Researcher: An aspartate on a helix of HoxO, a hydrogenase expression/formation protein from Azotobacter vinelandii, hydrogen-bonds to the CDR3 backbone of this nanobody.

The target is: MIHPLIQRLTTTLGYPLLDADGLDRQVRTQPFSVLFFAGDPQRFPEALDVAVILPELVKAFPQLAPALIAGADEARLQGRYGFSVWPSLVFLAGERYLGCLSRVLDWGEYLERIPAILAGENEDLPRIPVLSPESGTPSCSPMETSES

The starting binder, our first parent sequence, is: QVQLVESGGALVQPGGSLRLSCAASGFSISRYSMRWYRQAPGKEREWVAAIAGIFGETTYEDSVKGRFTISRDDARNTVYLQMNSLKPEDTAVYYCAAIRKLFLYRPIYESEIDHWGQGTQVTVSS

Folding the sequences together gives this model.
Amino acid sequence: MIHPLIQRLTTTLGYPLLDADGLDRQVRTQPFSVLFFAGDPQRFPEALDVAVILPELVKAFPQLAPALIAGADEARLQGRYGFSVWPSLVFLAGERYLGCLSRVLDWGEYLERIPAILAGENEDLPRIPVLSPESGTPSCSPMETSES
Amino acid sequence: QVQLVESGGALVQPGGSLRLSCAASGFSISRYSMRWYRQAPGKEREWVAAIAGIFGETTYEDSVKGRFTISRDDARNTVYLQMNSLKPEDTAVYYCAAIRKLFLYRPIYESEIDHWGQGTQVTVSS
Repeated sequence: MIHPLIQRLTTTLGYPLLDADGLDRQVRTQPFSVLFFAGDPQRFPEALDVAVILPELVKAFPQLAPALIAGADEARLQGRYGFSVWPSLVFLAGERYLGCLSRVLDWGEYLERIPAILAGENEDLPRIPVLSPESGTPSCSPMETSES
Repeated sequence: QVQLVESGGALVQPGGSLRLSCAASGFSISRYSMRWYRQAPGKEREWVAAIAGIFGETTYEDSVKGRFTISRDDARNTVYLQMNSLKPEDTAVYYCAAIRKLFLYRPIYESEIDHWGQGTQVTVSS
């Protein structure tokens, strides 16, 4: 059973719920996408916080086409997009990975980082590495206690 | 500097109502998760309610759900707690708190709170 706050994104707000085939269609038809990898809200309760925030982000950045990733496909797609922390928002230009933001940020951080992600199409953001040295666990939005 | 000042605490009879206010200065409450906590005599401080996000989404501790309502006025930079159907168990010092991240559903340790108020006393007694 999908949590009601996440379910309303699809049922009330009309965000598509994508499997791998749906994602392929999304990236062919949308110039910019934001993909929500919610994970399991019982394990990752910040997913509920992001579910509340995502519609506000889409209002602030209307060029972004939002979508949710079907739970059955999250693990397979995780390796494609270089995140290791749930929840995550993954940003694409067409098929091209631009970066991701994990967990919950403050509003000012979203307003600073999303434009930087979108403007830096092929360039990495300072804290979003392409690959982690750990096997198959790439990280994004590495807000780390040692830095701030 | 940053300050949270609670007011409105009083002695009320069981079944009565009371409205608490928390005036914030030094930051905008619309960018924070704003929260109420309470501490009854001899007990640990406990979370009561939270409001966060641009839409003002709210969450409540189970024992107050349906009786308490958290709200905010962004223009006055003030958070409120409307308390109805008060019980003697609601007797406590009530604290306003702010955390910069927009948490509503994630469990919060008190060490994660960025700002605390000094508290206001609510006493429910016949």

Modeller: That is target Asp49; numbering runs sequentially along each chain, without an antibody scheme. Structures and binding outcomes alike are computed, not measured. Only a mutant that ranks higher becomes the parent sequence.

Researcher: Binder Phe103 touches target Glu46 and Val104, while Arg106 salt-bridges Glu46 and bonds to Asp49 through its backbone. Where does Phe103Ala with Arg106Ser stand?

Modeller: Slightly behind in predicted binding. Ser106 adds a hydrogen bond to Asp49, but Ala103 only grazes that residue. Lost aromatic packing may be the cost.

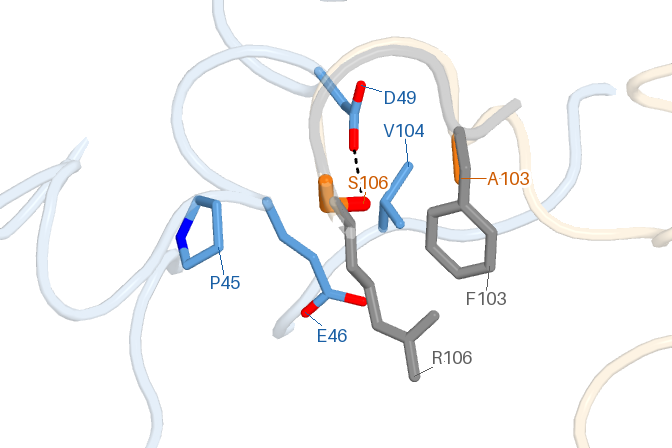
Phe103Ala and Arg106Ser, old side chains gray and new orange, with target Pro45, Glu46, Asp49 and Val104 in blue. These views use one predicted model apiece and draw its polar contacts as dashes; the text follows the consensus of the predictions, so the two can differ.

Researcher: Does the binder attach better with Arg106Ser alone?

Modeller: No, about as before in the prediction. Hydrogen bonds to target Asp49 and the Pro45 and Glu46 backbone plausibly offset the lost salt bridge.

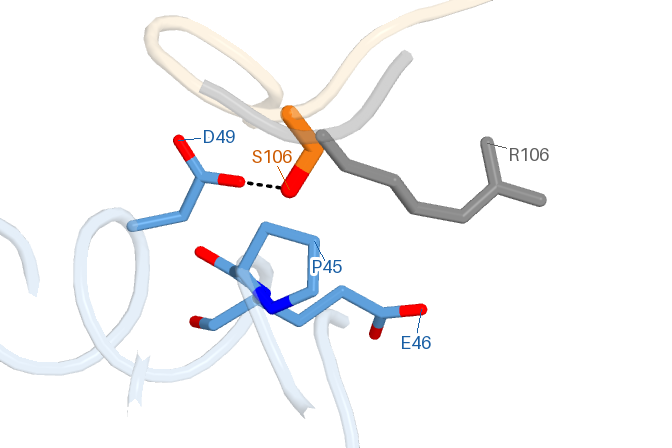
Arg106Ser beside target Pro45, Glu46 and Asp49.

Researcher: Binder Leu104 bonds to target Asp49 through its backbone. Should Leu104Tyr go into affinity maturation?

Modeller: No, it is predicted to undermine binding severely. No reliable pose emerges, so contacts cannot explain why; perhaps the ring does not fit.

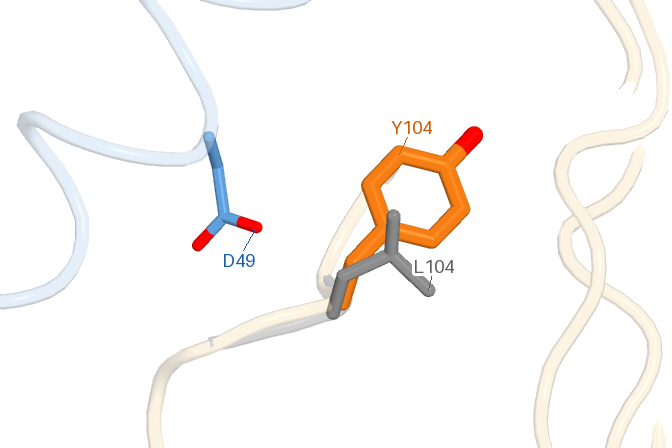
Leu104Tyr beside target Asp49.

Researcher: Binder Phe55 touches target Glu56, Leu102 meets Ile53 and Trp107, and Tyr105 lies against Leu5, Leu48 and Asp49. How do Phe55Asn, Leu102Tyr and Tyr105Trp together affect recognition?

Modeller: Predicted recognition suffers greatly, and the binder's placement becomes uncertain. Larger rings may crowd the interface, but no single replacement can be blamed.

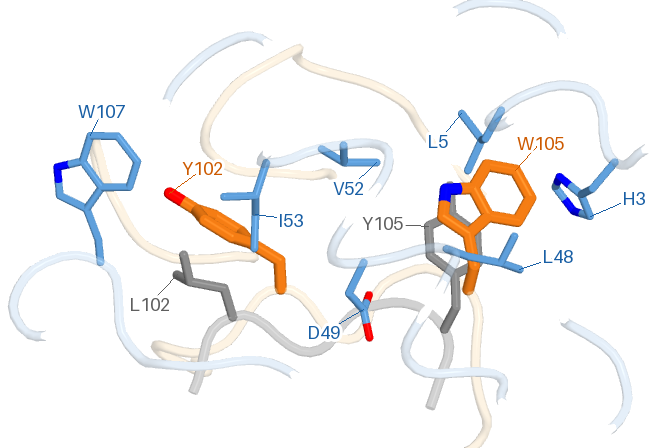
Leu102Tyr and Tyr105Trp with target residues including Leu5, Leu48, Ile53 and Trp107.

Researcher: Would Phe55Tyr, beside target Glu56, hurt the grip?

Modeller: No, modelled binding holds steady. Tyr55 keeps that contact and hydrogen-bonds to target Lys59, perhaps merely replacing bonds to water.

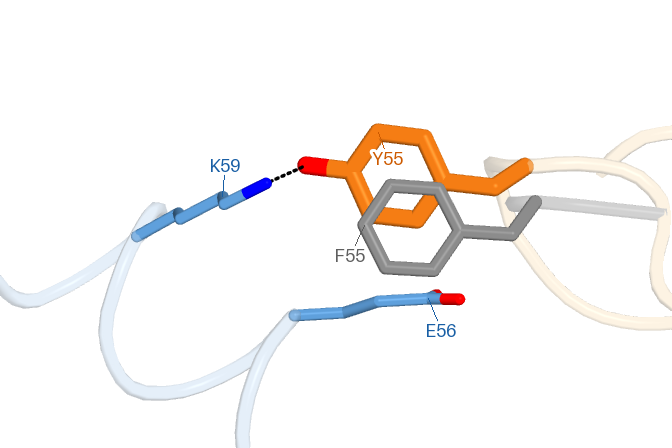
Phe55Tyr beside target Glu56 and Lys59.

Researcher: In CDR1, Arg31 rests on target Trp107. Does Arg31Thr reduce affinity?

Modeller: No, predicted affinity increases, and this becomes the parent sequence. Threonine keeps the contact, possibly with less flexibility to lose on binding.

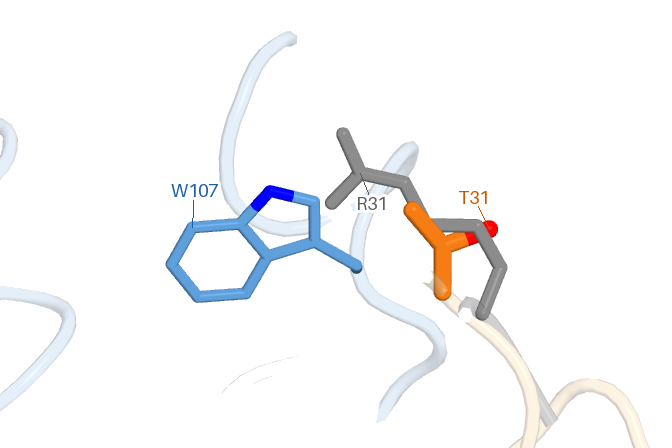
Arg31Thr beside target Trp107.

Researcher: Binder Arg100 salt-bridges target Asp106, and binder Arg106 pairs with Glu46 close to target Arg103. Where does Arg100Lys with Arg106Ser stand?

Modeller: Ahead in predicted binding, so both carry forward. Lys100 keeps its salt bridge, while Ser106 adds a bond to Asp49 and removes a positive charge near Arg103. Either replacement could contribute.

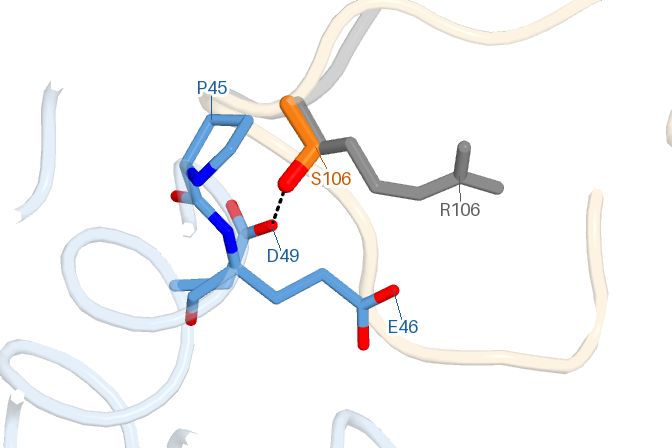
Arg106Ser with target Pro45, Glu46 and Asp49.

Researcher: Binder Tyr105 now touches target Leu5, Leu48, Asp49 and Val52. Does Tyr105His improve attachment?

Modeller: No, it is predicted to attach less well. Histidine keeps the leucines and the backbone bond but loses packing against Asp49 and Val52. This largely hydrophobic patch may prefer a bigger, less polar ring.

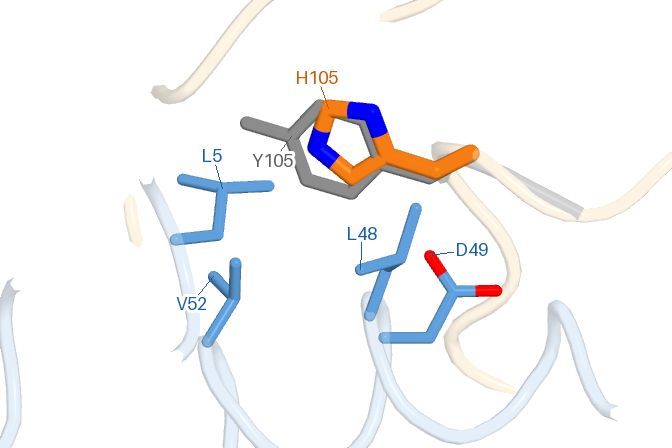
Tyr105His with target Leu5, Leu48, Asp49 and Val52.

Researcher: Should Tyr105Phe, on that same patch, go forward?

Modeller: No, it lowers predicted binding. Phenylalanine keeps tyrosine's contacts, though binder Glu57 leaves target Val52. The contacts show no clear role for the missing hydroxyl.

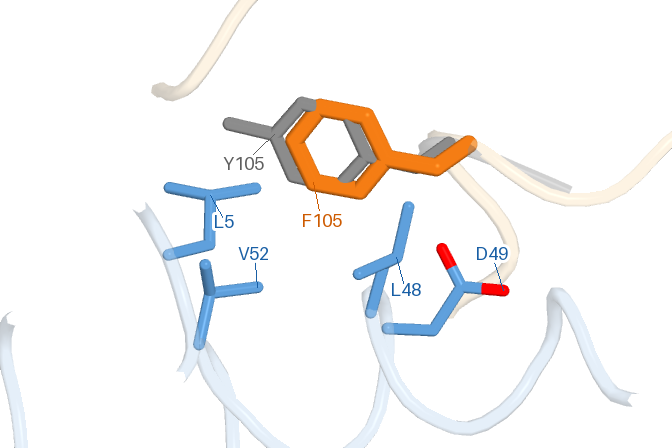
Tyr105Phe with target Leu5, Leu48, Asp49 and Val52.

Researcher: Binder Ser106 touches target Pro45 and Glu46 and bonds to Asp49. What does the reversal Ser106Arg do to recognition?

Modeller: Computed recognition looks essentially the same. The Glu46 salt bridge returns, but so does the nearness to target Arg103. This suggests Lys100 accounts for most of the earlier pair's gain.

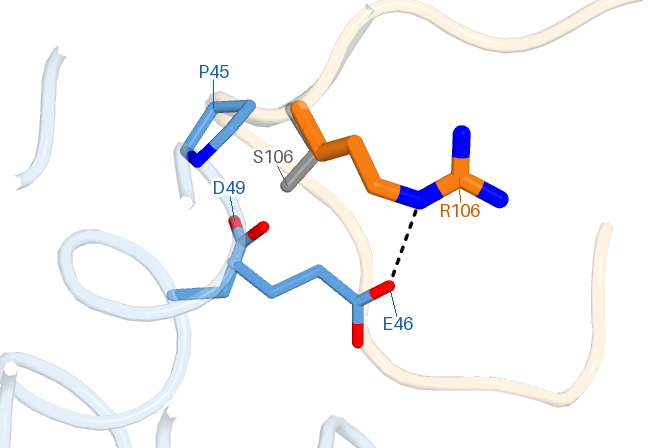
Ser106Arg beside target Pro45, Glu46 and Asp49.

Researcher: Binder Phe55 meets target Ile53 and Glu56, Phe103 meets Glu46 and Val104, and Tyr109 has no lasting contact. Would Phe55Val, Phe103Ala and Tyr109Ser together hurt the grip?

Modeller: No, the modelled grip improves, and all three join the parent sequence. Val55 touches target Val52 and Glu56, Ala103 grazes Asp49, and Ser109 stays free. Binder Lys101 gains a salt bridge to Glu46, and Leu102 reaches target Tyr110. Less bulk may let the loops resettle, but the credit belongs to the set.

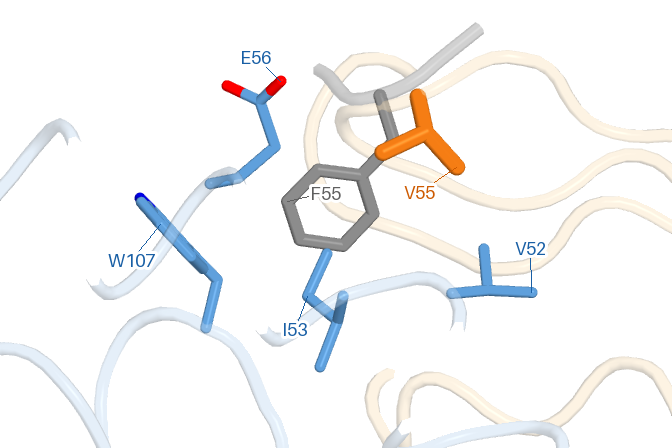
Phe55Val with target Val52, Ile53, Glu56 and Trp107.

Researcher: Binder Tyr105 now leans only on target Leu5 and Leu48. Does Tyr105Phe reduce affinity here?

Modeller: No, predicted affinity is steady, with that packing and the Asp49 backbone bond intact. The hydroxyl's value apparently depends on the surrounding sequence.

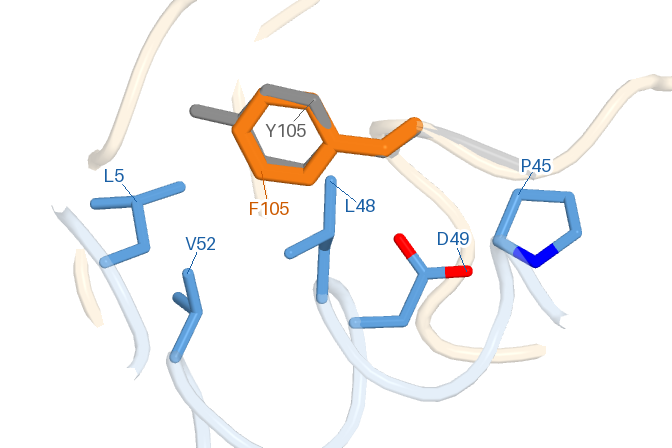
Tyr105Phe with target Leu5, Pro45, Leu48, Asp49 and Val52.

Researcher: In CDR2, Gly56 has no regular partner and Glu57 salt-bridges target Arg8. Where does Gly56Ser with Glu57Ala stand?

Modeller: Level in predicted binding. Neither new residue holds the target. The bridge may be dispensable, or offset by new bonds from binder Ser109 and Ser111 to target Glu134.

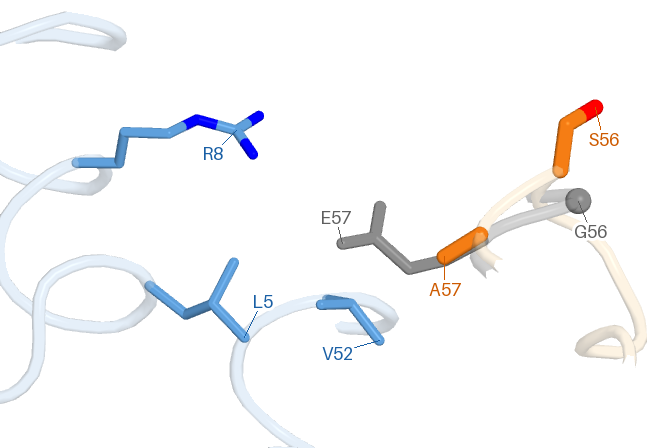
Gly56Ser and Glu57Ala with target Leu5, Arg8 and Val52.

Researcher: Binder Ala52 makes no consistent contact. Does Ala52Leu improve attachment?

Modeller: Yes, it is predicted to attach better and becomes the parent sequence. Leucine reaches target Ile53, probably adding hydrophobic contact where alanine falls short.

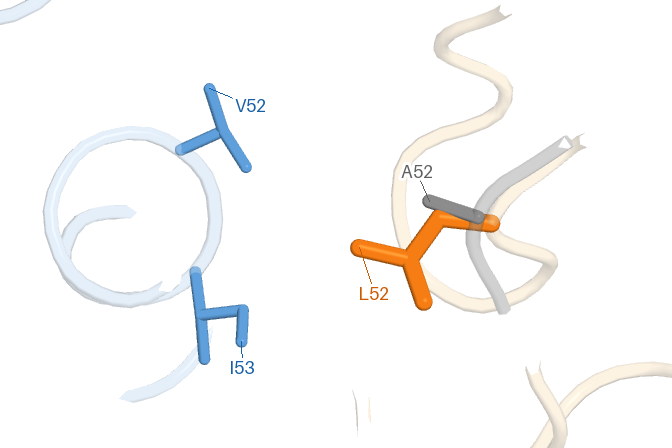
Ala52Leu beside target Val52 and Ile53.

Researcher: Binder Thr31 touches target Trp107, Lys100 touches Asp106, and Lys101 meets Val104 and salt-bridges Glu46. Should Thr31Val, Lys100Arg and Lys101Ile go forward together?

Modeller: They are optional: predicted binding is unaffected, so the parent sequence stays. Val31 and Ile101 keep the packing, and a salt bridge from Arg100 to Asp106 may balance the one lost at Glu46.

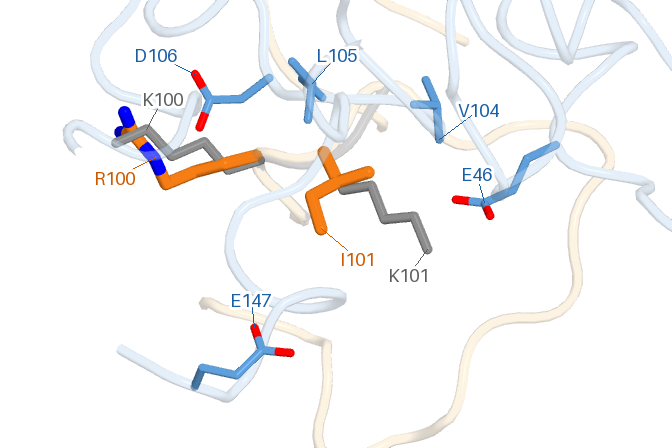
Lys100Arg and Lys101Ile with target residues including Glu46, Val104 and Asp106.

Researcher: Binder Tyr105 again reaches target Val52 as well as the leucines. How does Tyr105Phe affect recognition now?

Modeller: Modelled recognition is essentially unchanged. The same contacts persist, suggesting the ring does the work here.

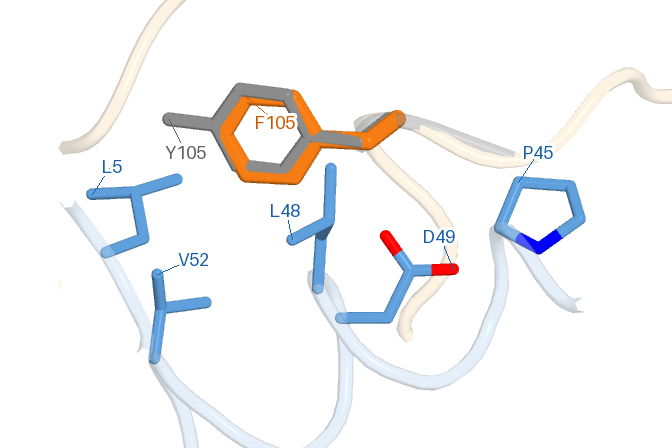
Tyr105Phe among target Leu5, Pro45, Leu48, Asp49 and Val52.

Researcher: Binder Ile54 lies against target Glu56 and Trp107, Lys100 against Asp106, and Ser106 against Pro45 and Glu46. Would Ile54Tyr, Lys100Asn and Ser106Gln together hurt the grip?

Modeller: Yes, predicted binding weakens greatly. Tyr54 keeps its partners, but Asn100 hardly reaches Asp106, Gln106 loses Pro45, and binder Thr31 leaves Trp107. Added bulk may displace the loops, though no replacement is isolated.

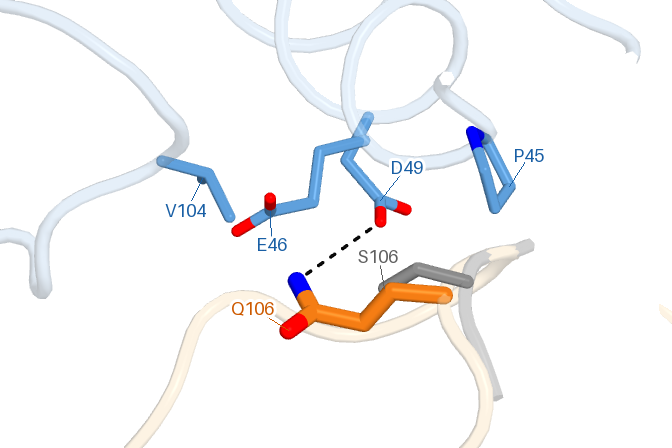
Ser106Gln with target Pro45, Glu46, Asp49 and Val104.

Researcher: At two of those same positions, does Ile54Leu with Lys100Ser reduce affinity?

Modeller: No, computed affinity is steady. Leu54 adds target Ile53 and Ser100 hydrogen-bonds to Asp106, perhaps compensating as binder Val55 loses Glu56 and Glu57 loses Arg8.

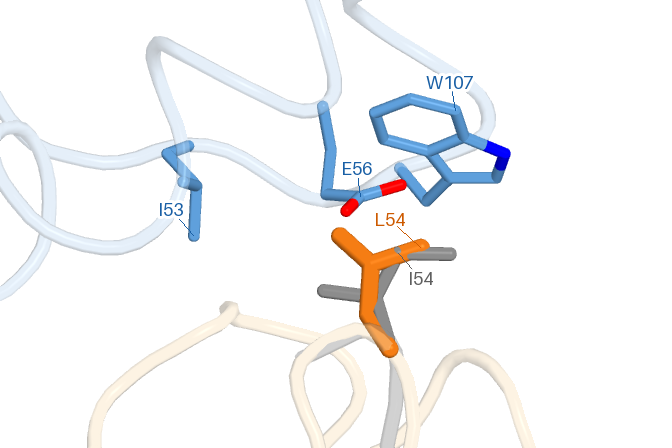
Ile54Leu with target Ile53, Glu56 and Trp107.

Researcher: Which mutant ranks best overall?

Modeller: The one carrying Arg31Thr, Ala52Leu, Phe55Val, Arg100Lys, Phe103Ala, Arg106Ser and Tyr109Ser. It ranks far above the start, with a confidently predicted interface.

Its sequence is: QVQLVESGGALVQPGGSLRLSCAASGFSISTYSMRWYRQAPGKEREWVAAILGIVGETTYEDSVKGRFTISRDDARNTVYLQMNSLKPEDTAVYYCAAIKKLALYSPISESEIDHWGQGTQVTVSS

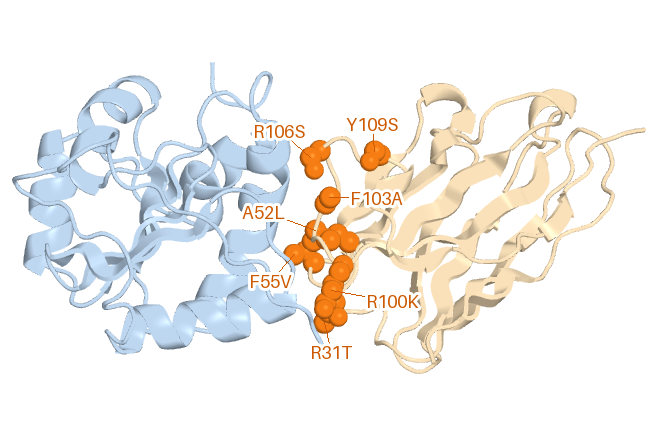
The final complex, target pale blue and binder pale orange, with side chains that differ from the start as orange spheres.

Researcher: What does this target want from a binder?

Modeller: The predictions favor a CDR3 whose backbone at 104 to 106 bonds to target Asp49. Binder 105 suits tyrosine against target Leu5, Leu48 and Val52, with phenylalanine matching it only in later parent sequences. Serine or arginine serves at 106. Binder Leu102 rests on target Ile53, Trp107 and Tyr110, while Lys100 and Lys101 meet the acidic Asp106 and Glu46, though neither lysine appears indispensable.

Around that loop, they favor modest, nonaromatic side chains: threonine at 31 against target Trp107, and leucine at 52, isoleucine at 54 and valine at 55 along the target helix from Val52 to Glu56. They disfavor tyrosine at 104 and histidine at 105, along with the combinations that put larger rings at 102 and 105, or Tyr54 with Asn100 and Gln106.